User: What surface does this minibinder cover on its target, a thioesterase domain-containing protein from Streptomyces?

Target: MILSVDFSTSGRTQASFADFAPRLDPPAAAFWTTLPPTADDAVALDGYVDWWLTDVRESGRRVTAVLGYCAGAVFAAALAERIGAWQDTPALVLFDPELPNTVGLYKDFHAAGDSLASLLMPEELTEFHEAGRQIERRYADDLAAVGPELALIFTRAVGTAAERLELDDDIRDDLAGVFGSLVGYLAAASSIDPLPLWARGIAITSGPPSYPVGREIRFDVDHDDLLRINGVARALSELLSGDRTESTAGR

Starting binder: MKEEVNKAVRALKKGDMEKVREAYLKGSPEEKEIILFFAEANFYGAFPLNKEEQEELIKMLKE

A model of the two together, with the target as the first chain:
Amino acid sequence: MILSVDFSTSGRTQASFADFAPRLDPPAAAFWTTLPPTADDAVALDGYVDWWLTDVRESGRRVTAVLGYCAGAVFAAALAERIGAWQDTPALVLFDPELPNTVGLYKDFHAAGDSLASLLMPEELTEFHEAGRQIERRYADDLAAVGPELALIFTRAVGTAAERLELDDDIRDDLAGVFGSLVGYLAAASSIDPLPLWARGIAITSGPPSYPVGREIRFDVDHDDLLRINGVARALSELLSGDRTESTAGR
Amino acid sequence: MKEEVNKAVRALKKGDMEKVREAYLKGSPEEKEIILFFAEANFYGAFPLNKEEQEELIKMLKE
């Protein structure tokens, strides 16, 4: 089984592991992408890894690799280490690994606002984006401080749109909750120190890595396109074949 | 009033493209426009359809 971690990235620009999995040749027997818990799942920030591992253990499947994209690489490291407690440690493959940060969060906030653009008055969308910029000026790099404030702004904008569309309350609440789920995901990732594990991992990258990695395979592509490149999927297949045979340059 | 919009969004949350299309066909012109908007929007992964399925749904709605 291949286990993968990204934030549900069927967003308009970034490729996801849903785009990546069909590009594998041969196909994986099982390819699982984790989904972040919602508020209804009542998972503590330090419980995300254990929450995912429950399903992995119950599957009875051997995990051959754990993949992580961007901030998902933090969780991928933790999952690979924990799975090593009951089987041979799976391969850890990192795709543009990044620590959780405010730059990505502000980018996602503004993209979330743009996804509401046709449901809001032009001045309401302008106010949404300006409110995000004011939070950035006030708090700068403080992820724990800015996350809840941005989630509140998004919730209010969804409330405005839902009222105009006469959406049922449960639909409104589900749509409003998606940004809060991202905030929770990044906050949960911030509680993990992945750097020791990344330093021994394999990284497939679209640019120079900001952190030490054990081995790098570089592609000259846009970060947002990395997981939809056929050559990237081929590189993973080659790594898993070589890792499984334990091949070396002298053999 | 916007009953077909609510049905379509519930269907989108389940990934049920046939029920989205049923609500679209039954909806008023205003409802159709809103349903098409939701089919084109992802709302940060609120809907389980991948990009290929989303494009297929949009084609189904425009036919």
């Amino acid at each position: 089984m291949i286990l993968s971690v990204d934030f549900s990235t069927s967003g308009r620009t970034q490729a996801s592991f849903a785009d990546f999995a069909p590009r594998l040749d041969p196909p994986a027997a099982a390819f699982w992408t984790t989904l972040p818990p919602t508020a209804d799942d009542a998972v503590a920030l330090d419980g995300y890894v254990d929450w995912w591992l429950t399903d992995v253990r119950e599957s009875g499947r051997r995990v051959t690799a754990v993949l992580g994209y961007c901030a998902g690489a933090v969780f991928a490291a933790a999952l690979a280490e924990r799975i090593g407690a009951w089987q041979d440690t799976p391969a850890l493959v990192l795709f543009d690994p990044e620590l959780p940060n405010t730059v990505g969060l502000y980018k996602d906030f503004h993209a979330a606002g743009d996804s509401l653009a046709s449901l809001l008055m032009p001045e309401e969308l302008t106010e949404f984006h300006e409110a995000g910029r004011q939070i950035e000026r006030r708090y700068a790099d403080d992820l724990a401080a800015v996350g809840p404030e941005l989630a509140l702004i998004f919730t209010r904008a969804v409330g405005t749109a839902a009222e105009r569309l006469e959406l049922d309350d449960d639909i409104r609440d589900d749509l409003a909750g998606v940004f809060g789920s991202l905030v929770g995901y990044l906050a949960a990732a911030s509680s993990i120190d992945p750097l020791p594990l990344w330093a021994r991992g394999i990284a497939i990258t679209s640019g120079p890595p900001s952190y030490p990695v054990g081995r790098e395979i570089r592609f000259d592509v846009d970060h947002d396109d990395l997981l939809r490149i056929n050559g990237v999927a081929r590189a993973l297949s080659e790594l898993l074949s070589g890792d499984r045979t334990e091949s070396t340059a002298g053999r | 009033m916007k009953e077909e919009v609510n049905k379509a969004v519930r269907a989108l949350k389940k990934g049920d493209m046939e029920k989205v299309r049923e609500a679209y066909l039954k909806g008023s012109p205003e409802e159709k426009e809103i349903i098409l908007f939701f089919a084109e929007a992802n709302f940060y992964g609120a809907f389980p359809l991948n990009k290929e399925e989303q494009e297929e749904l949009i084609k189904m709605l425009k036919e």

Expert: It covers a hydrophobic patch including target L116, L119, L165, I171 and L175, bordered by acidic D168, D170 and D174, and reaches the loop around target G11. All structures and binding outcomes here come from prediction, not measurement.

User: Is F37Y+F38Y a good or bad idea for binding?

Expert: Bad; predicted binding drops. In the binder's third helix, Y37 adds hydrogen bonds to target S115 and S118, but Y38 loses the phenylalanine's contact with target L175. A hydroxyl may suit those leucine surroundings poorly.

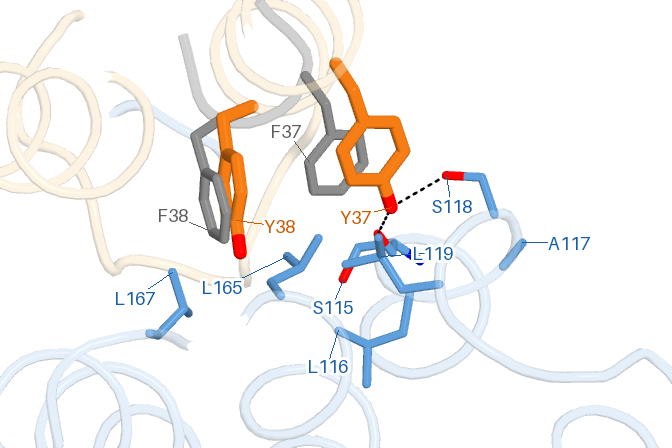
F37Y+F38Y near target S115, S118, L119 and L165, with old side chains gray, new ones orange and target residues blue. Only one of the repeated predictions is pictured each time, with dashes for its possible hydrogen bonds; only those that persist from model to model count as bonds in the text.

User: Is N6D likely to strengthen binding?

Expert: No, it is predicted to weaken it. N6, in the binder's first helix, hydrogen-bonds to the backbone of target E166 and D168. Aspartate cannot donate such bonds and puts negative charge beside target D168.

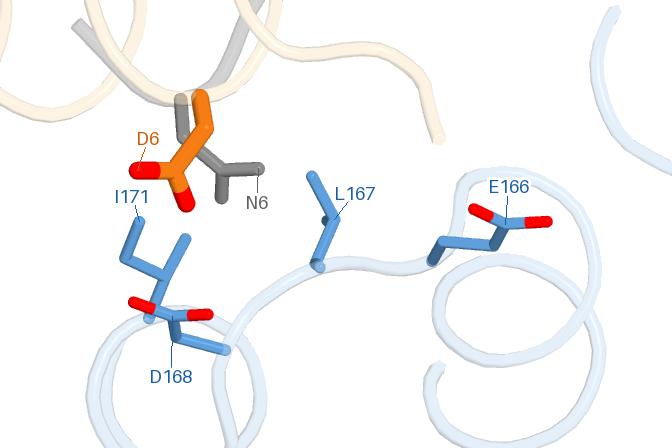
N6D beside target E166, L167, D168 and I171.

User: Gain, loss or no change from F37P+F43M?

Expert: No real change is predicted, so the starting design remains the current lead. P37 loses target L119 but makes a backbone hydrogen bond to S118. In the following loop, flexible M43 retains target L116 and L175 and adds L119 and V158, perhaps compensating.

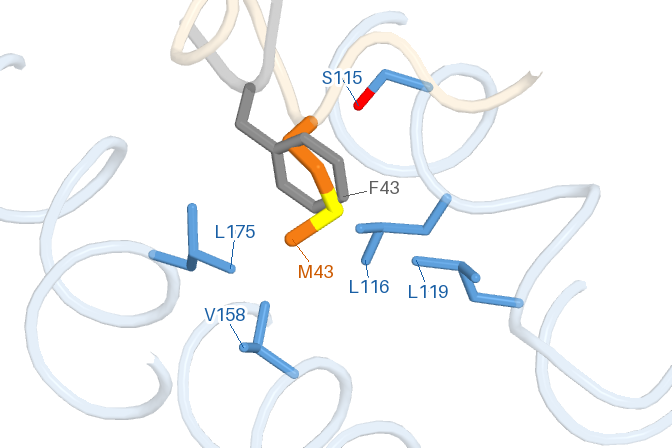
F43M among target L116, L119, V158 and L175.

User: Is the G45S variant a better binder than the current lead?

Expert: They are on par in the prediction, and the swap is left behind. This loop position only grazes target S8, and serine adds just a brush with V178.

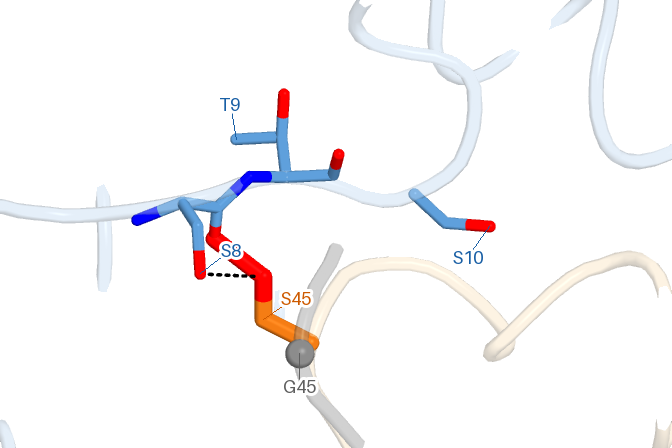
G45S near target S8, T9 and S10.

User: Does R10L tighten or loosen the modelled complex?

Expert: It loosens it. R10, in the binder's first helix, forms salt bridges with target D168 and D170 while lying against I171. Leucine has no charge to pair with those acids and hardly reaches the isoleucine.

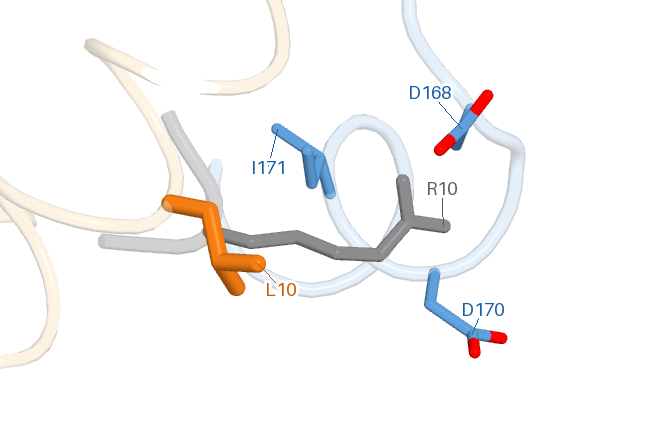
R10L facing target D168, D170 and I171.

User: Good idea or bad, V5A+F37Y?

Expert: Good; predicted affinity rises, making this the current lead. Shrinking binder V5 removes a faint contact with target L167, while Y37 keeps L119 but loses S118. These contacts don't explain the gain, and neither swap can take sole credit. The result does hint that F38Y caused the earlier pair's loss.

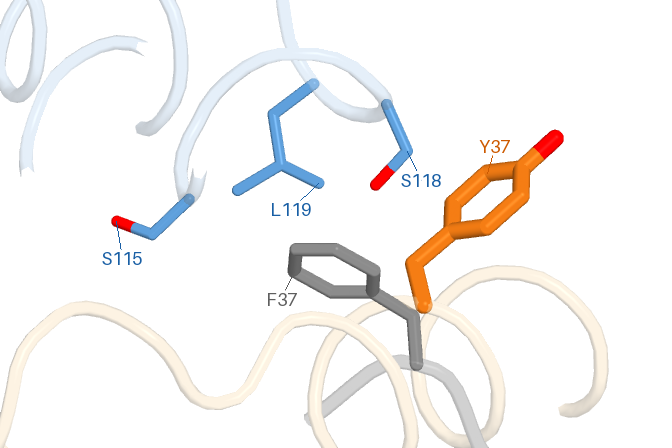
F37Y beside target S115, S118 and L119.

User: Should K2S+K51L strengthen binding?

Expert: No, weaker binding is expected. In the current lead, K2 forms a salt bridge with target E166, which serine trades for a hydrogen bond to the backbone of L165. Position 51, in the binder's fourth helix, goes from no stable contact to skimming target D19 and R228. The lost charge pair is a plausible cause.

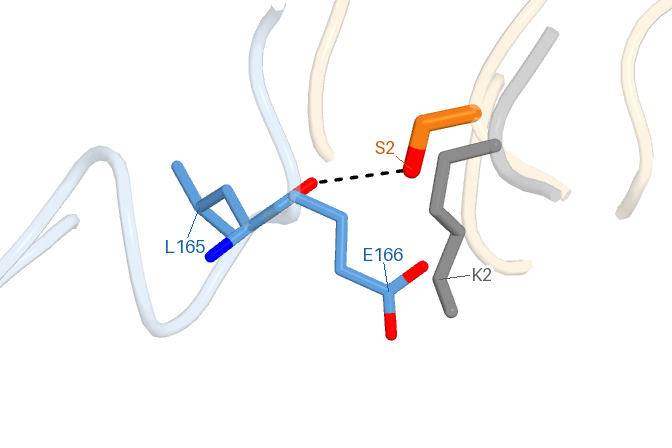
K2S next to target L165 and E166.

User: Is A41L+Y44Q a gain, a loss or neither?

Expert: A predicted loss. In the binder's loop, L41 gains contact with target S115, but Y44 gives up a broad footprint that includes target T9, V178, F179 and L182. Glutamine makes only glancing contacts, probably because it lacks the ring's wide nonpolar face.

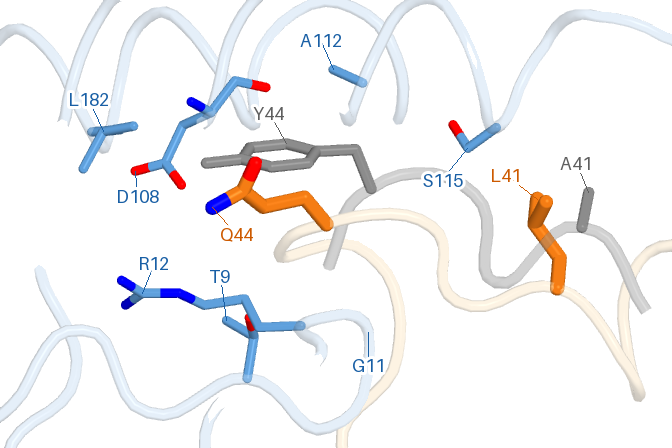
A41L+Y44Q near target T9, D108, A112, S115 and L182.

User: Does N6Y+A46V bind better than the current lead?

Expert: No, it is predicted to bind far more poorly. The variant has no reliable placement, so its contacts cannot be read. Tyrosine may be too bulky for N6's spot against the target backbone, though valine replacing A46, near target L175 and V178, could also contribute.

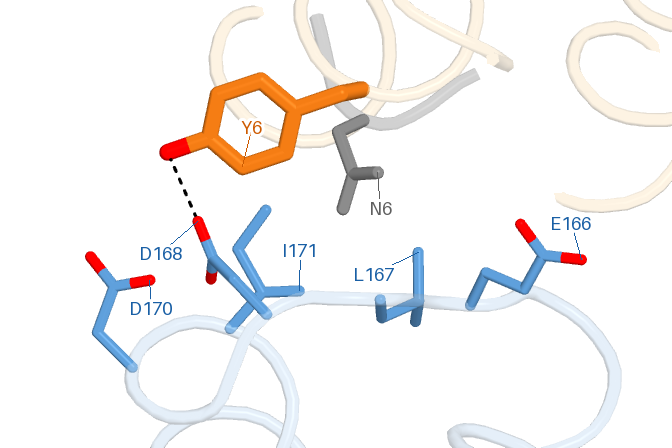
N6Y with target E166, L167, D168 and I171.

User: Is the modelled complex tighter or looser with V9F+A41Y?

Expert: Looser. Binder V9 rests against target I171; phenylalanine also reaches D174 and L175, while Y41 meets target S115. However, binder F38 and F47 both lose target L175, suggesting the added bulk displaces existing packing.

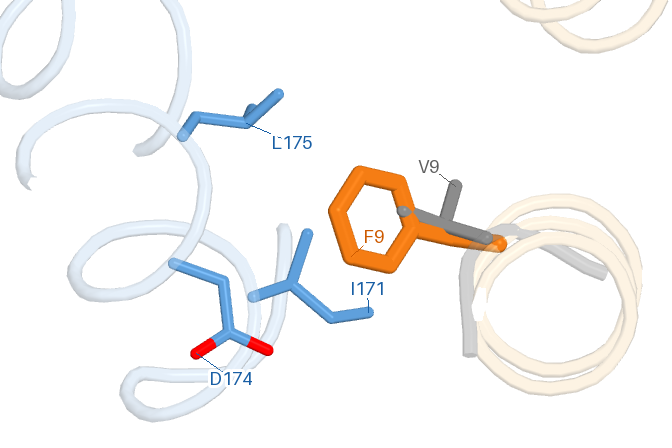
V9F against target I171, D174 and L175.

User: Would N6L+F47E be a good idea?

Expert: No; predicted binding falls sharply, and the binder's position becomes uncertain. Leucine cannot make N6's side-chain hydrogen bonds, and glutamate puts charge where the loop's F47 meets target L175. Either could be responsible.

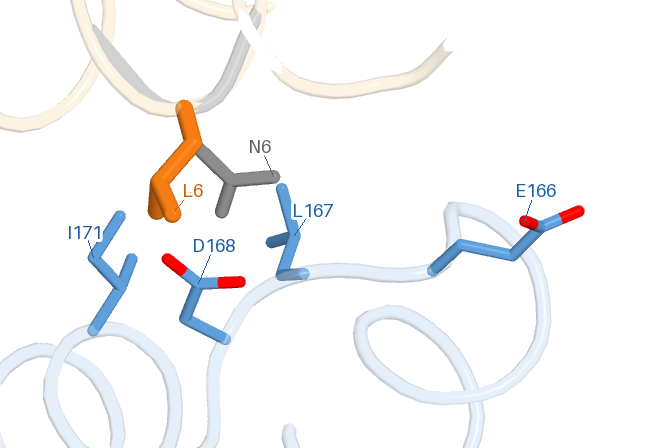
N6L, with the variant laid onto the earlier design's pose, near target E166, L167, D168 and I171.

User: Is stronger binding likely with R10Y?

Expert: No, the prediction is weaker. Tyrosine maintains contact with target I171 but gives up the salt bridges to D168 and D170. Together with R10L, this suggests that positive charge is what matters here.

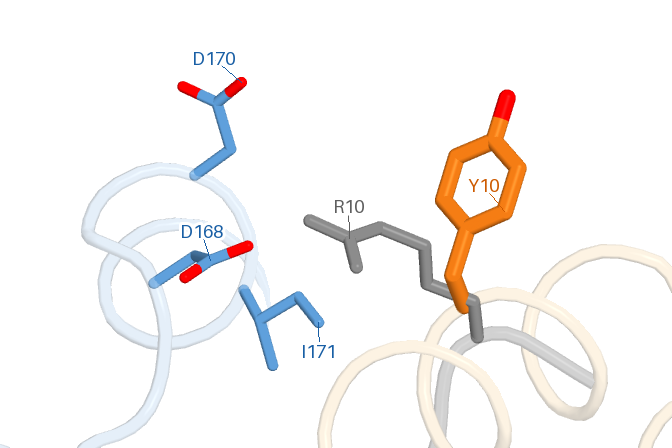
R10Y facing target D168, D170 and I171.

User: Gain, loss or no change from N6L alone?

Expert: A large predicted loss. Leucine touches target L167, but the hydrogen bonds to the target backbone vanish, as do the salt bridges from binder K2 to target E166 and binder R10 to target D170. Asparagine seems to position this whole end of the binder. This swap could account for the N6L+F47E result by itself.

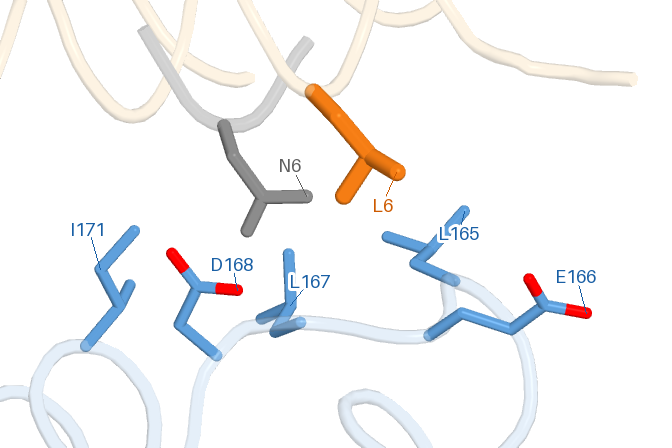
N6L beside target L165, E166, L167, D168 and I171.

User: Is A46L a better binder than the current lead?

Expert: Yes, it is predicted to be better and becomes the current lead. Alanine in this loop scarcely reaches target L175 and V178, whereas leucine nestles against both and D174. Filling that space apparently outweighs the loss of binder F47's contact with target L175 and some of binder Y44's packing.

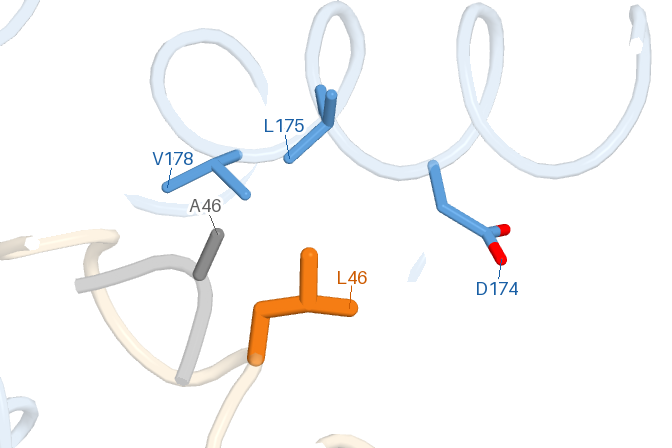
A46L against target D174, L175 and V178.

User: Does N42R+K51E tighten or loosen the modelled complex?

Expert: It tightens it, and both swaps join the current lead. The loop's N42 only brushes target R12 and T13, while R42 makes a backbone-to-backbone hydrogen bond with target G11. E51 keeps the backbone hydrogen bond that K51 now makes to target D19 and adds a salt bridge with R228. The new bonds seem to outweigh like charges nearby, binder R42 by target R228 and binder E51 by target D19, though the swaps' shares are unknown.

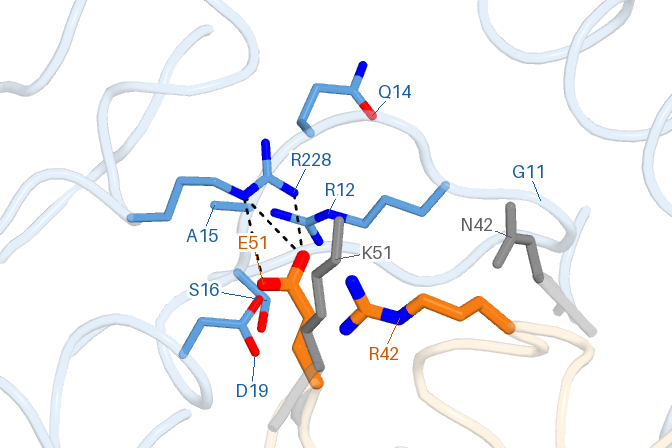
N42R+K51E near target G11, R12, D19 and R228.

User: Is N50Q a good or bad idea?

Expert: Bad; computed binding drops. The loop's N50 hydrogen-bonds to the backbone of target A18 and lies against D19. Glutamine only grazes A18, and the backbone bonds of binder R42 and E51 disappear too. The same amide on a longer side chain probably disturbs the fit.

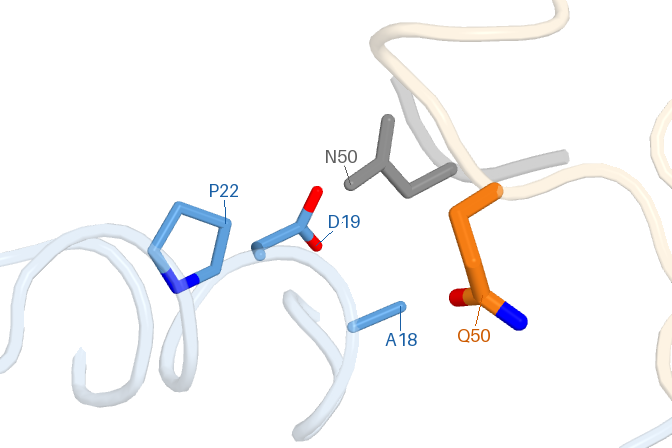
N50Q near target A18, D19 and P22.

User: Which design is best overall?

Expert: The one carrying V5A+F37Y+N42R+A46L+K51E. It is predicted to bind far better than the start, with a confidently modelled interface.

Final binder: MKEEANKAVRALKKGDMEKVREAYLKGSPEEKEIILYFAEARFYGLFPLNEEEQEELIKMLKE

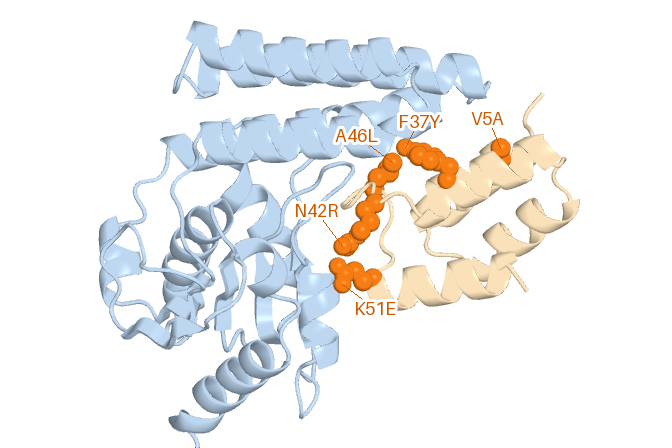
The final complex, with the target pale blue, the binder pale orange and side chains that differ from the start as orange spheres.

User: What does this target want from a binder?

Expert: The predictions favor asparagine at binder position 6, bonded to the backbone of target E166 and D168, with positive K2, R10 and K13 facing the surrounding acids. A second asparagine, binder N50, suits the backbone of target A18.

Over the hydrophobic patch, they favor compact binder V9 against target I171, F38 against target L165 and L175, and L46 against target L175 and V178. Binder position 43 appears to accept phenylalanine or methionine. Binder Y44 seems worth keeping, although its partners shift, ending among target D6, F7, T9 and R12. Binder A5 with Y37, and R42 with E51, are supported only as pairs.

The predictions argue against replacing either asparagine, above all with a hydrophobic residue at binder position 6, and against removing the charge at 10. Less certainly, because those swaps come in pairs, they disfavor losing the charge at 2, adding bulk at 9 or 41, or putting a hydroxyl on the ring at 38.